# Side-chain swaps in a minibinder against a DUF3168 protein

The target was a DUF3168 domain-containing protein: MEIINIKQLVADILSKQTDLNYCGTSYPDELTKFPAAIYHTAHKPHFIDSDKQELETDWTVSIDLFNDHGSLTELSNKLVNELVKLGFSYTSGDQNLAGVKRTALVFNAMVDNQRRMVFQN

The starting design was a 90-residue minibinder: GKELSKKEKEELSKRKDLQKYLKNEEYIEEEQGVVLQKFKQGDEEAIKIIKKMKKMRDEFYDFLDNNPEVQYYYEKILRKKIDLKDFFDQ

Co-folded model of the target and the binder:
Amino acid sequence: MEIINIKQLVADILSKQTDLNYCGTSYPDELTKFPAAIYHTAHKPHFIDSDKQELETDWTVSIDLFNDHGSLTELSNKLVNELVKLGFSYTSGDQNLAGVKRTALVFNAMVDNQRRMVFQN
Amino acid sequence: GKELSKKEKEELSKRKDLQKYLKNEEYIEEEQGVVLQKFKQGDEEAIKIIKKMKKMRDEFYDFLDNNPEVQYYYEKILRKKIDLKDFFDQ
């Protein structure tokens, strides 16, 4: 049984955001296109059966949003809405890094790969 | 799934069979992290515990699948689970 590919789902959500001028899983040497998103995913087993099938997976999705101009509020709210609709809980934090606004979003969910459902946690 | 009245929700929440399964669920959730670590190390007692937990999980899902109003209450009202079928099974 393969785990549900939350990384691909997040990539698909981000690819549809027309207000993003940069999106990637690694920081470029210099960020020159804004608004930008840099994201990472991590997962670990939550429950494995005796045949070593991963029935439940804990996922973390980290999204850093950057803008040199204007607000990140609308973009942040869109992404939060999309991932909360999928059952993720989240935390958010804002920073100003030498004139560049940063919003850090961290989402968490437990995904049942057998029942194909998400548990908020 | 259909909307449940306040009275229906109250009656479903008091079902002894559902409450027994919810206690089993709580046990699994509290213990599975430690058991999983031992299982990864090849601990044979952990293997027995995981098989027992899997059986408890399977029995609960069988109960839910045979009792649609309880399943709706548990999944949508109590645990607020989100179905991913429309996102991945297309």

None of these binders was made or tested; all structures and binding effects were computed.

The starting design covered two patches. Its second and third helices lay against the target from His46 to Glu56, with binder Arg57, Tyr61 and Asp65 reaching across to target Asp112, Gln114 and Arg115. At the other patch, binder Ile82 and Leu84 formed backbone hydrogen bonds with target Val118 and Arg116. Together with binder Phe87 and Phe88, they covered a hydrophobic surface around target Ile4, Leu9 and Leu86.

1. The thing to know about arginine 57 to lysine was that it left the predicted interaction about the same. From the third helix, arginine had formed salt bridges with target Glu56 and Asp112 and a hydrogen bond to Gln114. Lysine kept the Glu56 bridge and leaned on target Phe47, so another long, positive side chain apparently sufficed. The starting design remained the running best.

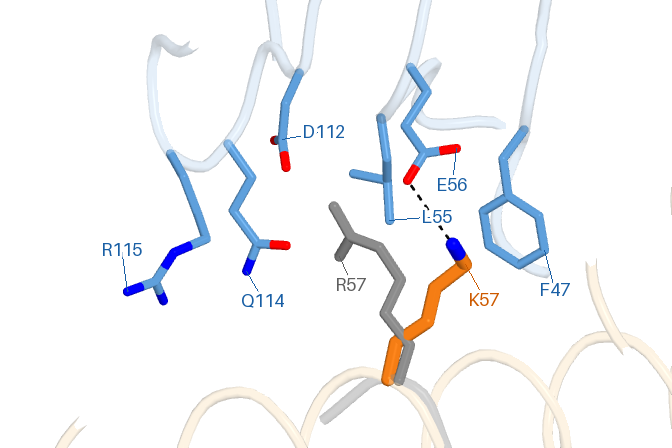
Arginine 57 (gray) to lysine (orange), with target residues including Phe47, Glu56 and Asp112 in blue. Throughout, dashed lines are the polar contacts of just the one model drawn; some don't hold up in repeat predictions, and the text doesn't count them.

2. Modeling suggested that, upon swapping leucine 36 to tyrosine, the binder roughly retained its affinity. Both side chains rested on target Ile48 from the second helix, and the larger ring found no additional partner. Binder Ile28 picked up target Phe47 without evident benefit, and the swap was not kept.

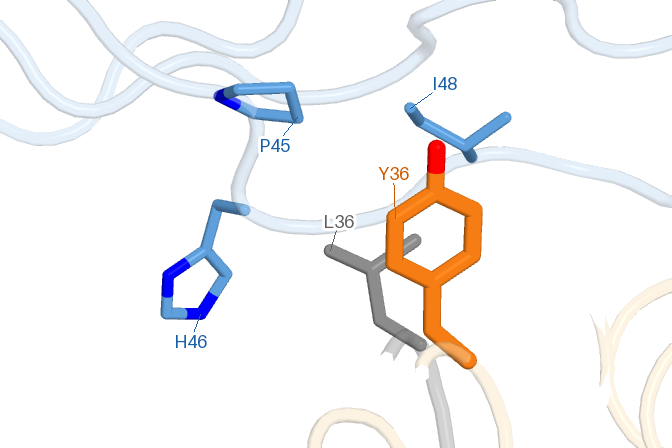
Leucine 36 to tyrosine, beside target Pro45, His46 and Ile48.

3. The predicted effect of glutamine 32 to arginine on affinity was beneficial. This second-helix glutamine had touched target His46 and Phe47 and hydrogen-bonded to the histidine. Arginine gave up the Phe47 contact but bonded to both the side chain and backbone of His46. Its long reach and multiple hydrogen-bond donors probably suited this exposed strand. The variant became the running best.

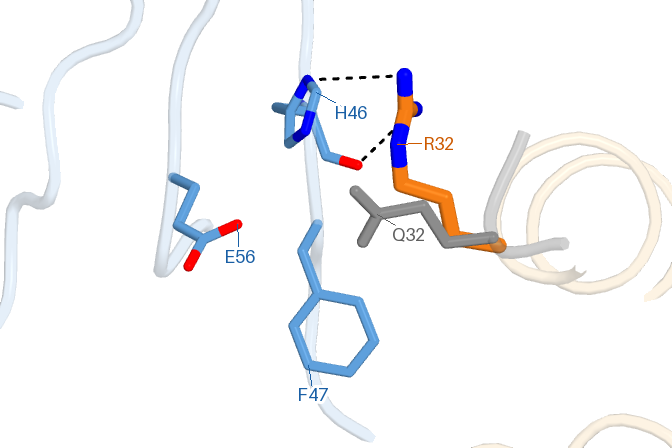
Glutamine 32 to arginine, with target His46, Phe47 and Glu56.

4. The binder bearing isoleucine 47 to lysine was predicted to engage the target about as tightly as the running best did. This third-helix position went from grazing target Ser50 to resting against it. A contact so near the rim probably mattered little, and isoleucine stayed.

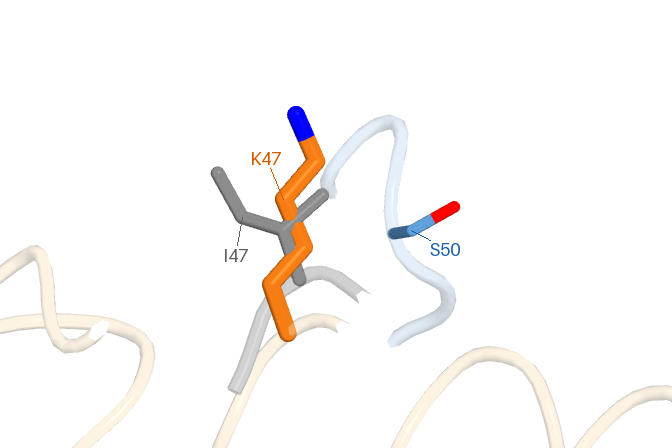
Isoleucine 47 to lysine, near target Ser50.

5. Put simply, isoleucine 82 to methionine made the modelled binder stick less tightly. This strand residue kept its backbone bond to target Val118 and its contact with Leu86, while trading target Gln120 for Lys85. Isoleucine branches close to the backbone and favors strands, so flexible methionine may have supported the pairing less well. The swap was dropped.

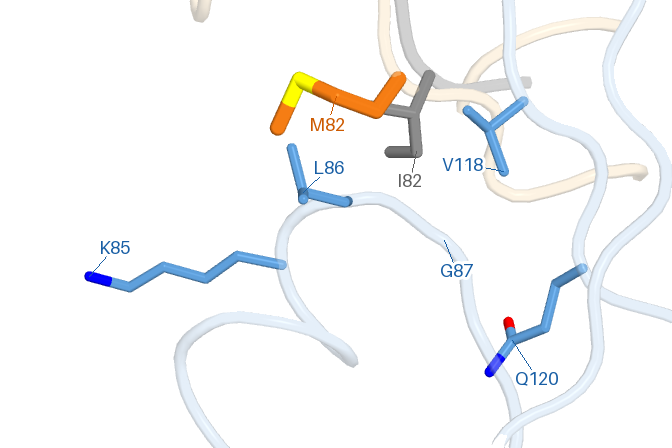
Isoleucine 82 to methionine, among target Lys85, Leu86, Val118 and Gln120.

6. The thing to know about aspartate 65 to tryptophan was that it greatly weakened the predicted interaction. Aspartate, on the third helix, had formed a salt bridge with target Arg115, whereas the variant could not be placed reliably on the target. Lost charge pairing, added bulk or both could have been responsible. Aspartate stayed.

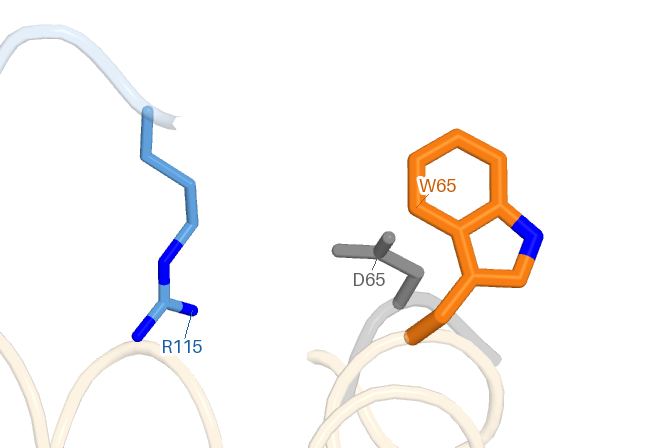
Aspartate 65 to tryptophan, beside target Arg115.

7. Modeling suggested that, upon swapping leucine 84 to phenylalanine, the binder lost affinity. This loop leucine had nestled against target Ile4, Arg116 and Val118. Phenylalanine kept those contacts and the backbone bond, and added target Ile6, Leu9 and Met117. The contacts alone did not explain the loss, though the ring may have fitted awkwardly. Leucine was retained.

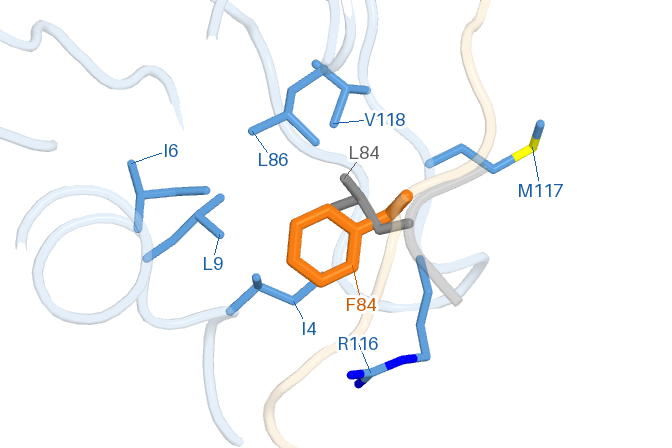
Leucine 84 to phenylalanine, among target Ile4, Ile6, Leu9, Arg116 and Val118.

8. The expected effect of leucine 84 to lysine on affinity was severely detrimental. Where leucine had sat against target Ile4 and Val118, lysine yielded no dependable bound arrangement. Burying a charge among hydrophobic side chains is costly, which was the likely trouble. The variant was set aside.

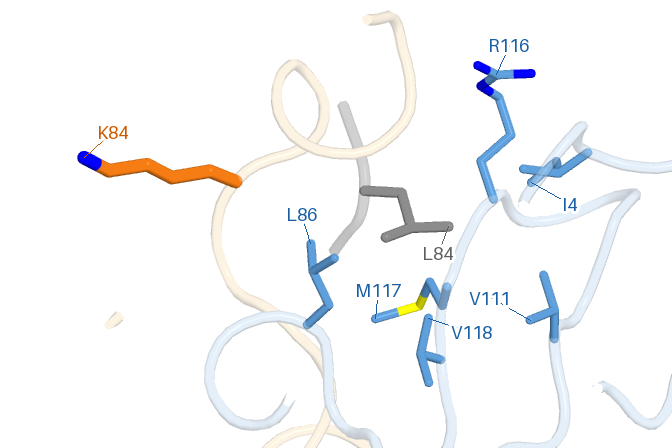
Leucine 84 to lysine, laid onto the earlier design's pose, with target Ile4, Leu86, Val111 and Val118.

9. The binder bearing leucine 36 to methionine was predicted to engage the target more tightly than the running best did. Leucine had reached only target Ile48, whereas methionine lay along Pro45, His46, Phe47 and Ile48. Binder Arg32 also gained contact with target Phe47. A slender, flexible chain seemed able to follow this strand as neither leucine nor tyrosine had. The swap was carried forward alongside Arg32.

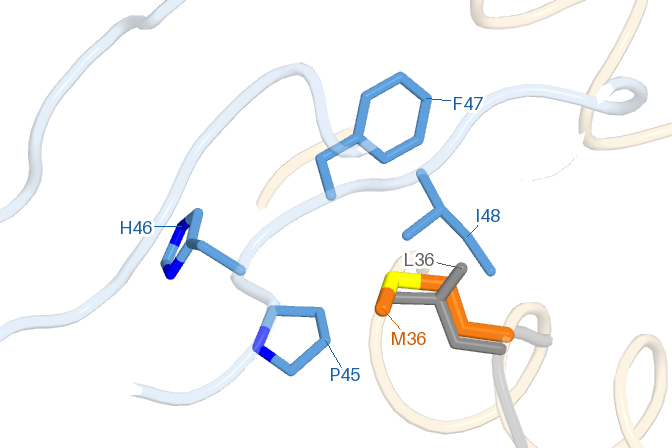
Leucine 36 to methionine, with target Pro45, His46, Phe47 and Ile48.

10. Put simply, isoleucine 50 to tyrosine made the modelled binder stick far less tightly. From the third helix, isoleucine had pressed against the target loop at Asp49 and Ser50. No trustworthy complex emerged with tyrosine, perhaps because its ring needed more room than the loop allowed. The swap was discarded.

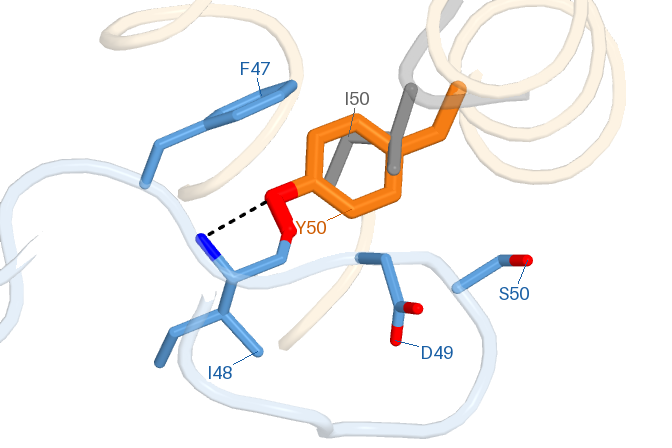
Isoleucine 50 to tyrosine, near target Ile48, Asp49 and Ser50.

11. The thing to know about arginine 32 to tyrosine was that it sharply weakened the computed interaction. Arginine had held target His46 by both backbone and side chain, and the variant's placement was uncertain. A rigid ring with a lone hydroxyl probably could not reproduce those hydrogen bonds, and arginine stayed.

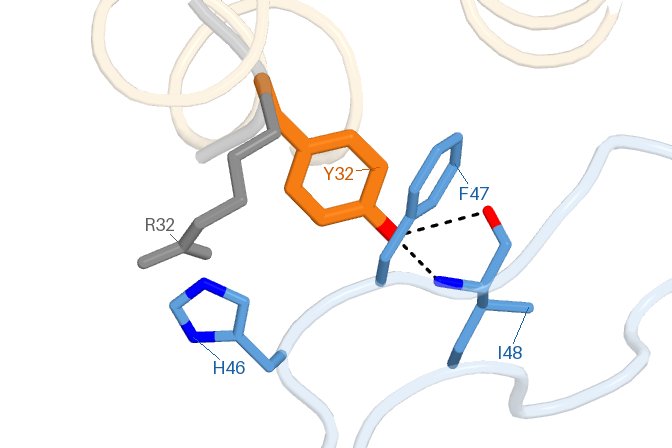
Arginine 32 to tyrosine, beside target His46, Phe47 and Ile48.

12. Modeling suggested that, upon swapping arginine 57 to asparagine, the binder lost much of its affinity. Arginine had bridged target Glu56 and Asp112, while asparagine gave no reliable structure to inspect. Since lysine had been tolerated, the position appeared to need length, positive charge or both. The running best was unchanged.

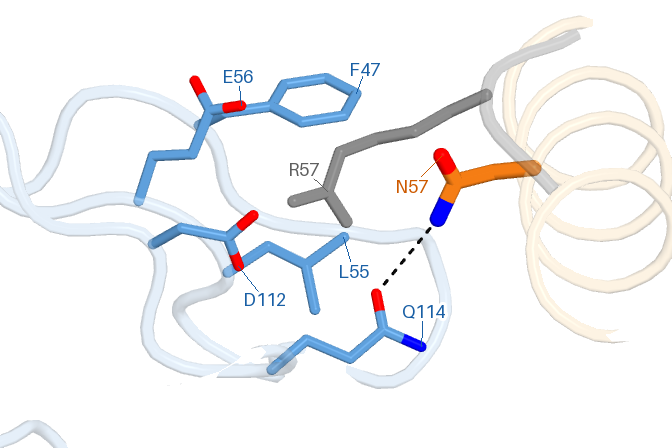
Arginine 57 to asparagine, with target Leu55, Glu56, Asp112 and Gln114.

13. The predicted effect of isoleucine 50 to leucine on affinity was beneficial. Leucine kept target Ser50 but let go of Asp49. Elsewhere, binder Asp58 gained a hydrogen bond to target Gln114, binder Arg57 left target Phe47, and binder Glu29 came near the like-charged target Glu56. These mixed changes offered no clear explanation, although leucine's greater preference for helices may have helped. The variant became the running best.

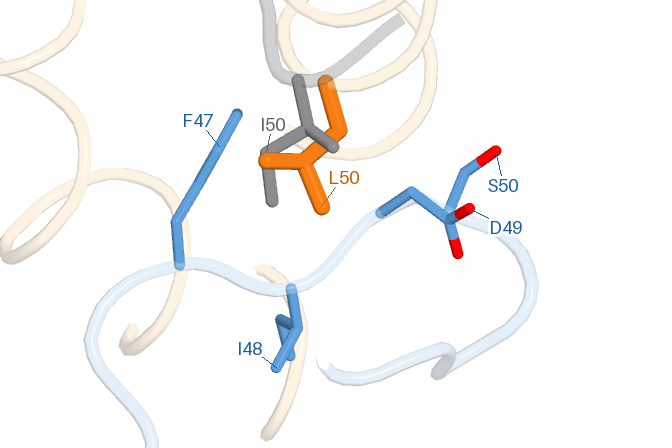
Isoleucine 50 to leucine, near target Phe47, Asp49 and Ser50.

14. The binder bearing tyrosine 61 to threonine was predicted to engage the target far less tightly than the running best did. Tyrosine had stretched from the third helix to hydrogen-bond with target Asp112 and lie against Gln114 and Arg115. Threonine only brushed Arg115, apparently too short to span the gap. Binder Asp58 also lost its hydrogen bond, and binder Lys81 came near the similarly positive target Arg115. Tyrosine was kept.

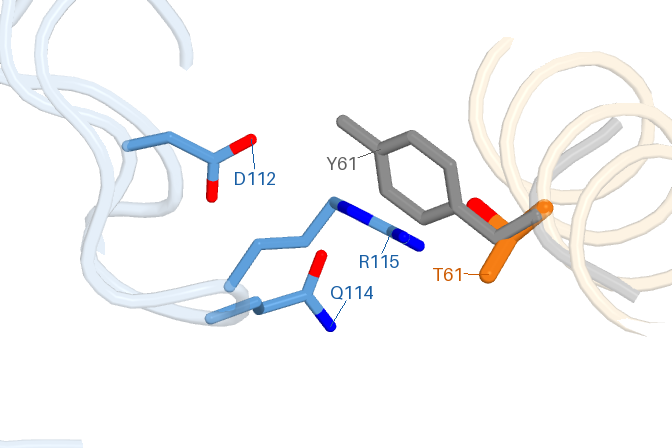
Tyrosine 61 to threonine, with target Asp112, Gln114 and Arg115.

15. Put simply, arginine 32 to tyrosine, now in the binder carrying Leu50, again made it stick far less tightly in the prediction. Arginine's hydrogen bonds to target His46 gave way to a complex too uncertain to interpret. The repeat supported the inference that those bonds mattered, and the swap was dropped.

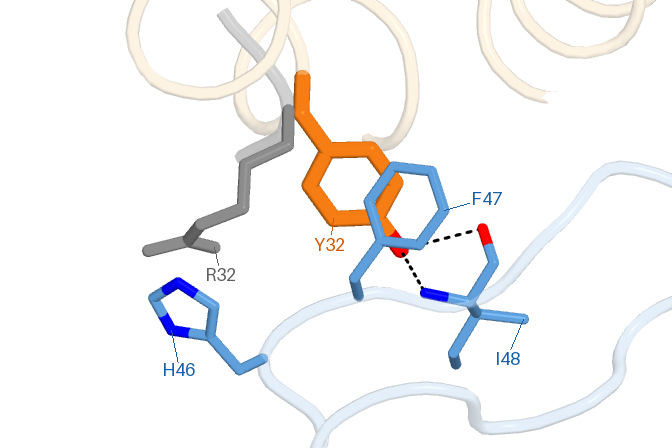
Arginine 32 to tyrosine, with target His46, Phe47 and Ile48.

16. The thing to know about methionine 53 to arginine was that it greatly weakened the predicted interaction. Both residues touched target Phe47 from the third helix, but in the variant binder Arg32 lost its contact with that ring. The new charge may have been poorly accommodated in a hydrophobic spot, or may have repelled Arg32. Methionine remained.

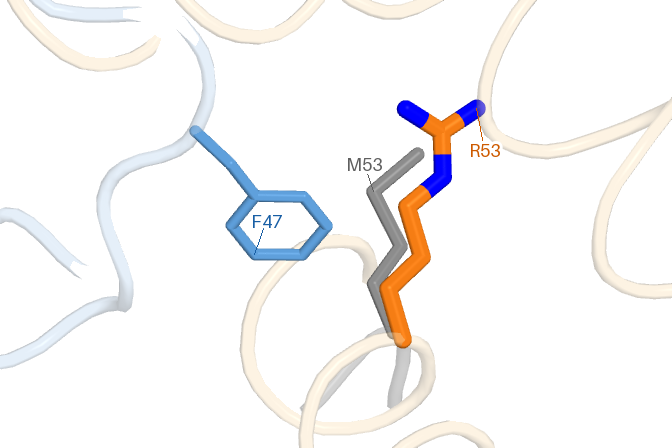
Methionine 53 to arginine, beside target Phe47.

17. Modeling suggested that, upon swapping leucine 84 to tryptophan, the binder lost affinity. Leucine had rested on target Arg116 and Val118. Tryptophan lost the Arg116 packing but kept the backbone bond, reached target Ile4, Ile6 and Leu9, and hydrogen-bonded to the Leu86 backbone. As with phenylalanine, wider contact brought no benefit, suggesting that shape mattered more than coverage. Leucine stayed.

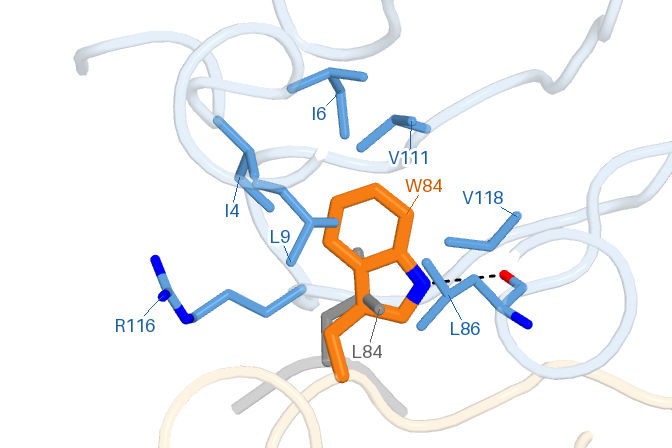
Leucine 84 to tryptophan, among target Ile4, Ile6, Leu9, Leu86 and Val118.

18. The expected effect of lysine 81 to glycine on affinity was beneficial. This strand lysine had lain across target Met117 and Phe119, which glycine only skimmed. Binder Glu75 now reached target Phe119, and binder Arg57 and Tyr61 gained packing with target Phe47 and Asp112 respectively, although binder Asp58 lost its bond to target Gln114. Removing the side chain may have let its neighbors settle closer. The swap was kept.

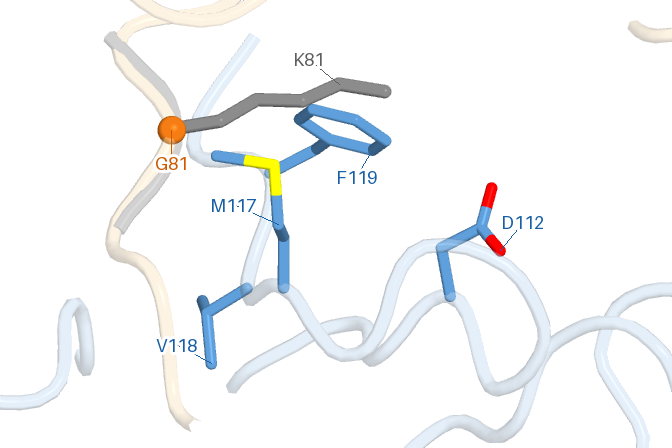
Lysine 81 to glycine, with target Met117, Val118 and Phe119.

The overall best design combined glutamine 32 to arginine, leucine 36 to methionine, isoleucine 50 to leucine and lysine 81 to glycine. Its interface was modelled with confidence, and its predicted binding was far better than that of the start.

Its sequence was: GKELSKKEKEELSKRKDLQKYLKNEEYIEEERGVVMQKFKQGDEEAIKILKKMKKMRDEFYDFLDNNPEVQYYYEKILRKGIDLKDFFDQ

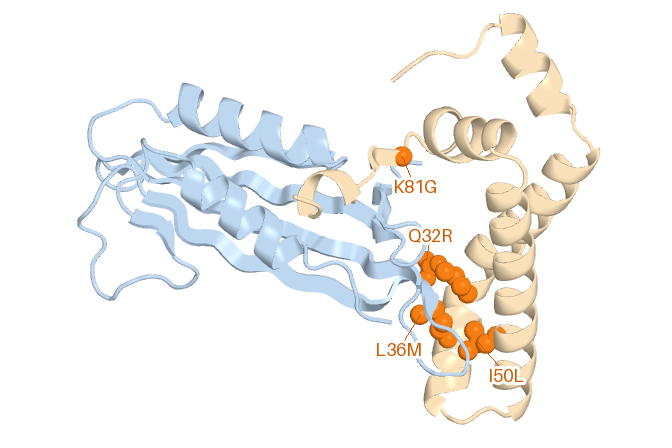
The whole final complex, with the target pale blue, the binder pale orange and the side chains that differ from the start as orange spheres.

Along the target strand from Pro45 to Ile48, the predictions favored a long hydrogen-bond donor, arginine, at binder position 32 and flexible, nonpolar methionines at 36 and 53. Beside target Ser50, they preferred leucine at binder position 50. Facing target Glu56, Asp112 and Arg115, they favored a long positive residue at binder position 57, a far-reaching tyrosine at 61 and a negative aspartate at 65. Along target Arg116 to Phe119, they favored backbone pairing, with glycine at binder position 81, isoleucine at 82 and leucine at 84.

The binder changes to avoid, by the same predictions, were aromatic rings at 32, 50, 65 and 84, positive charges at 53 and 84, short polar residues at 57 and 61, and methionine at 82. A side chain's fit to its site appeared to matter more than how much of the target it touched.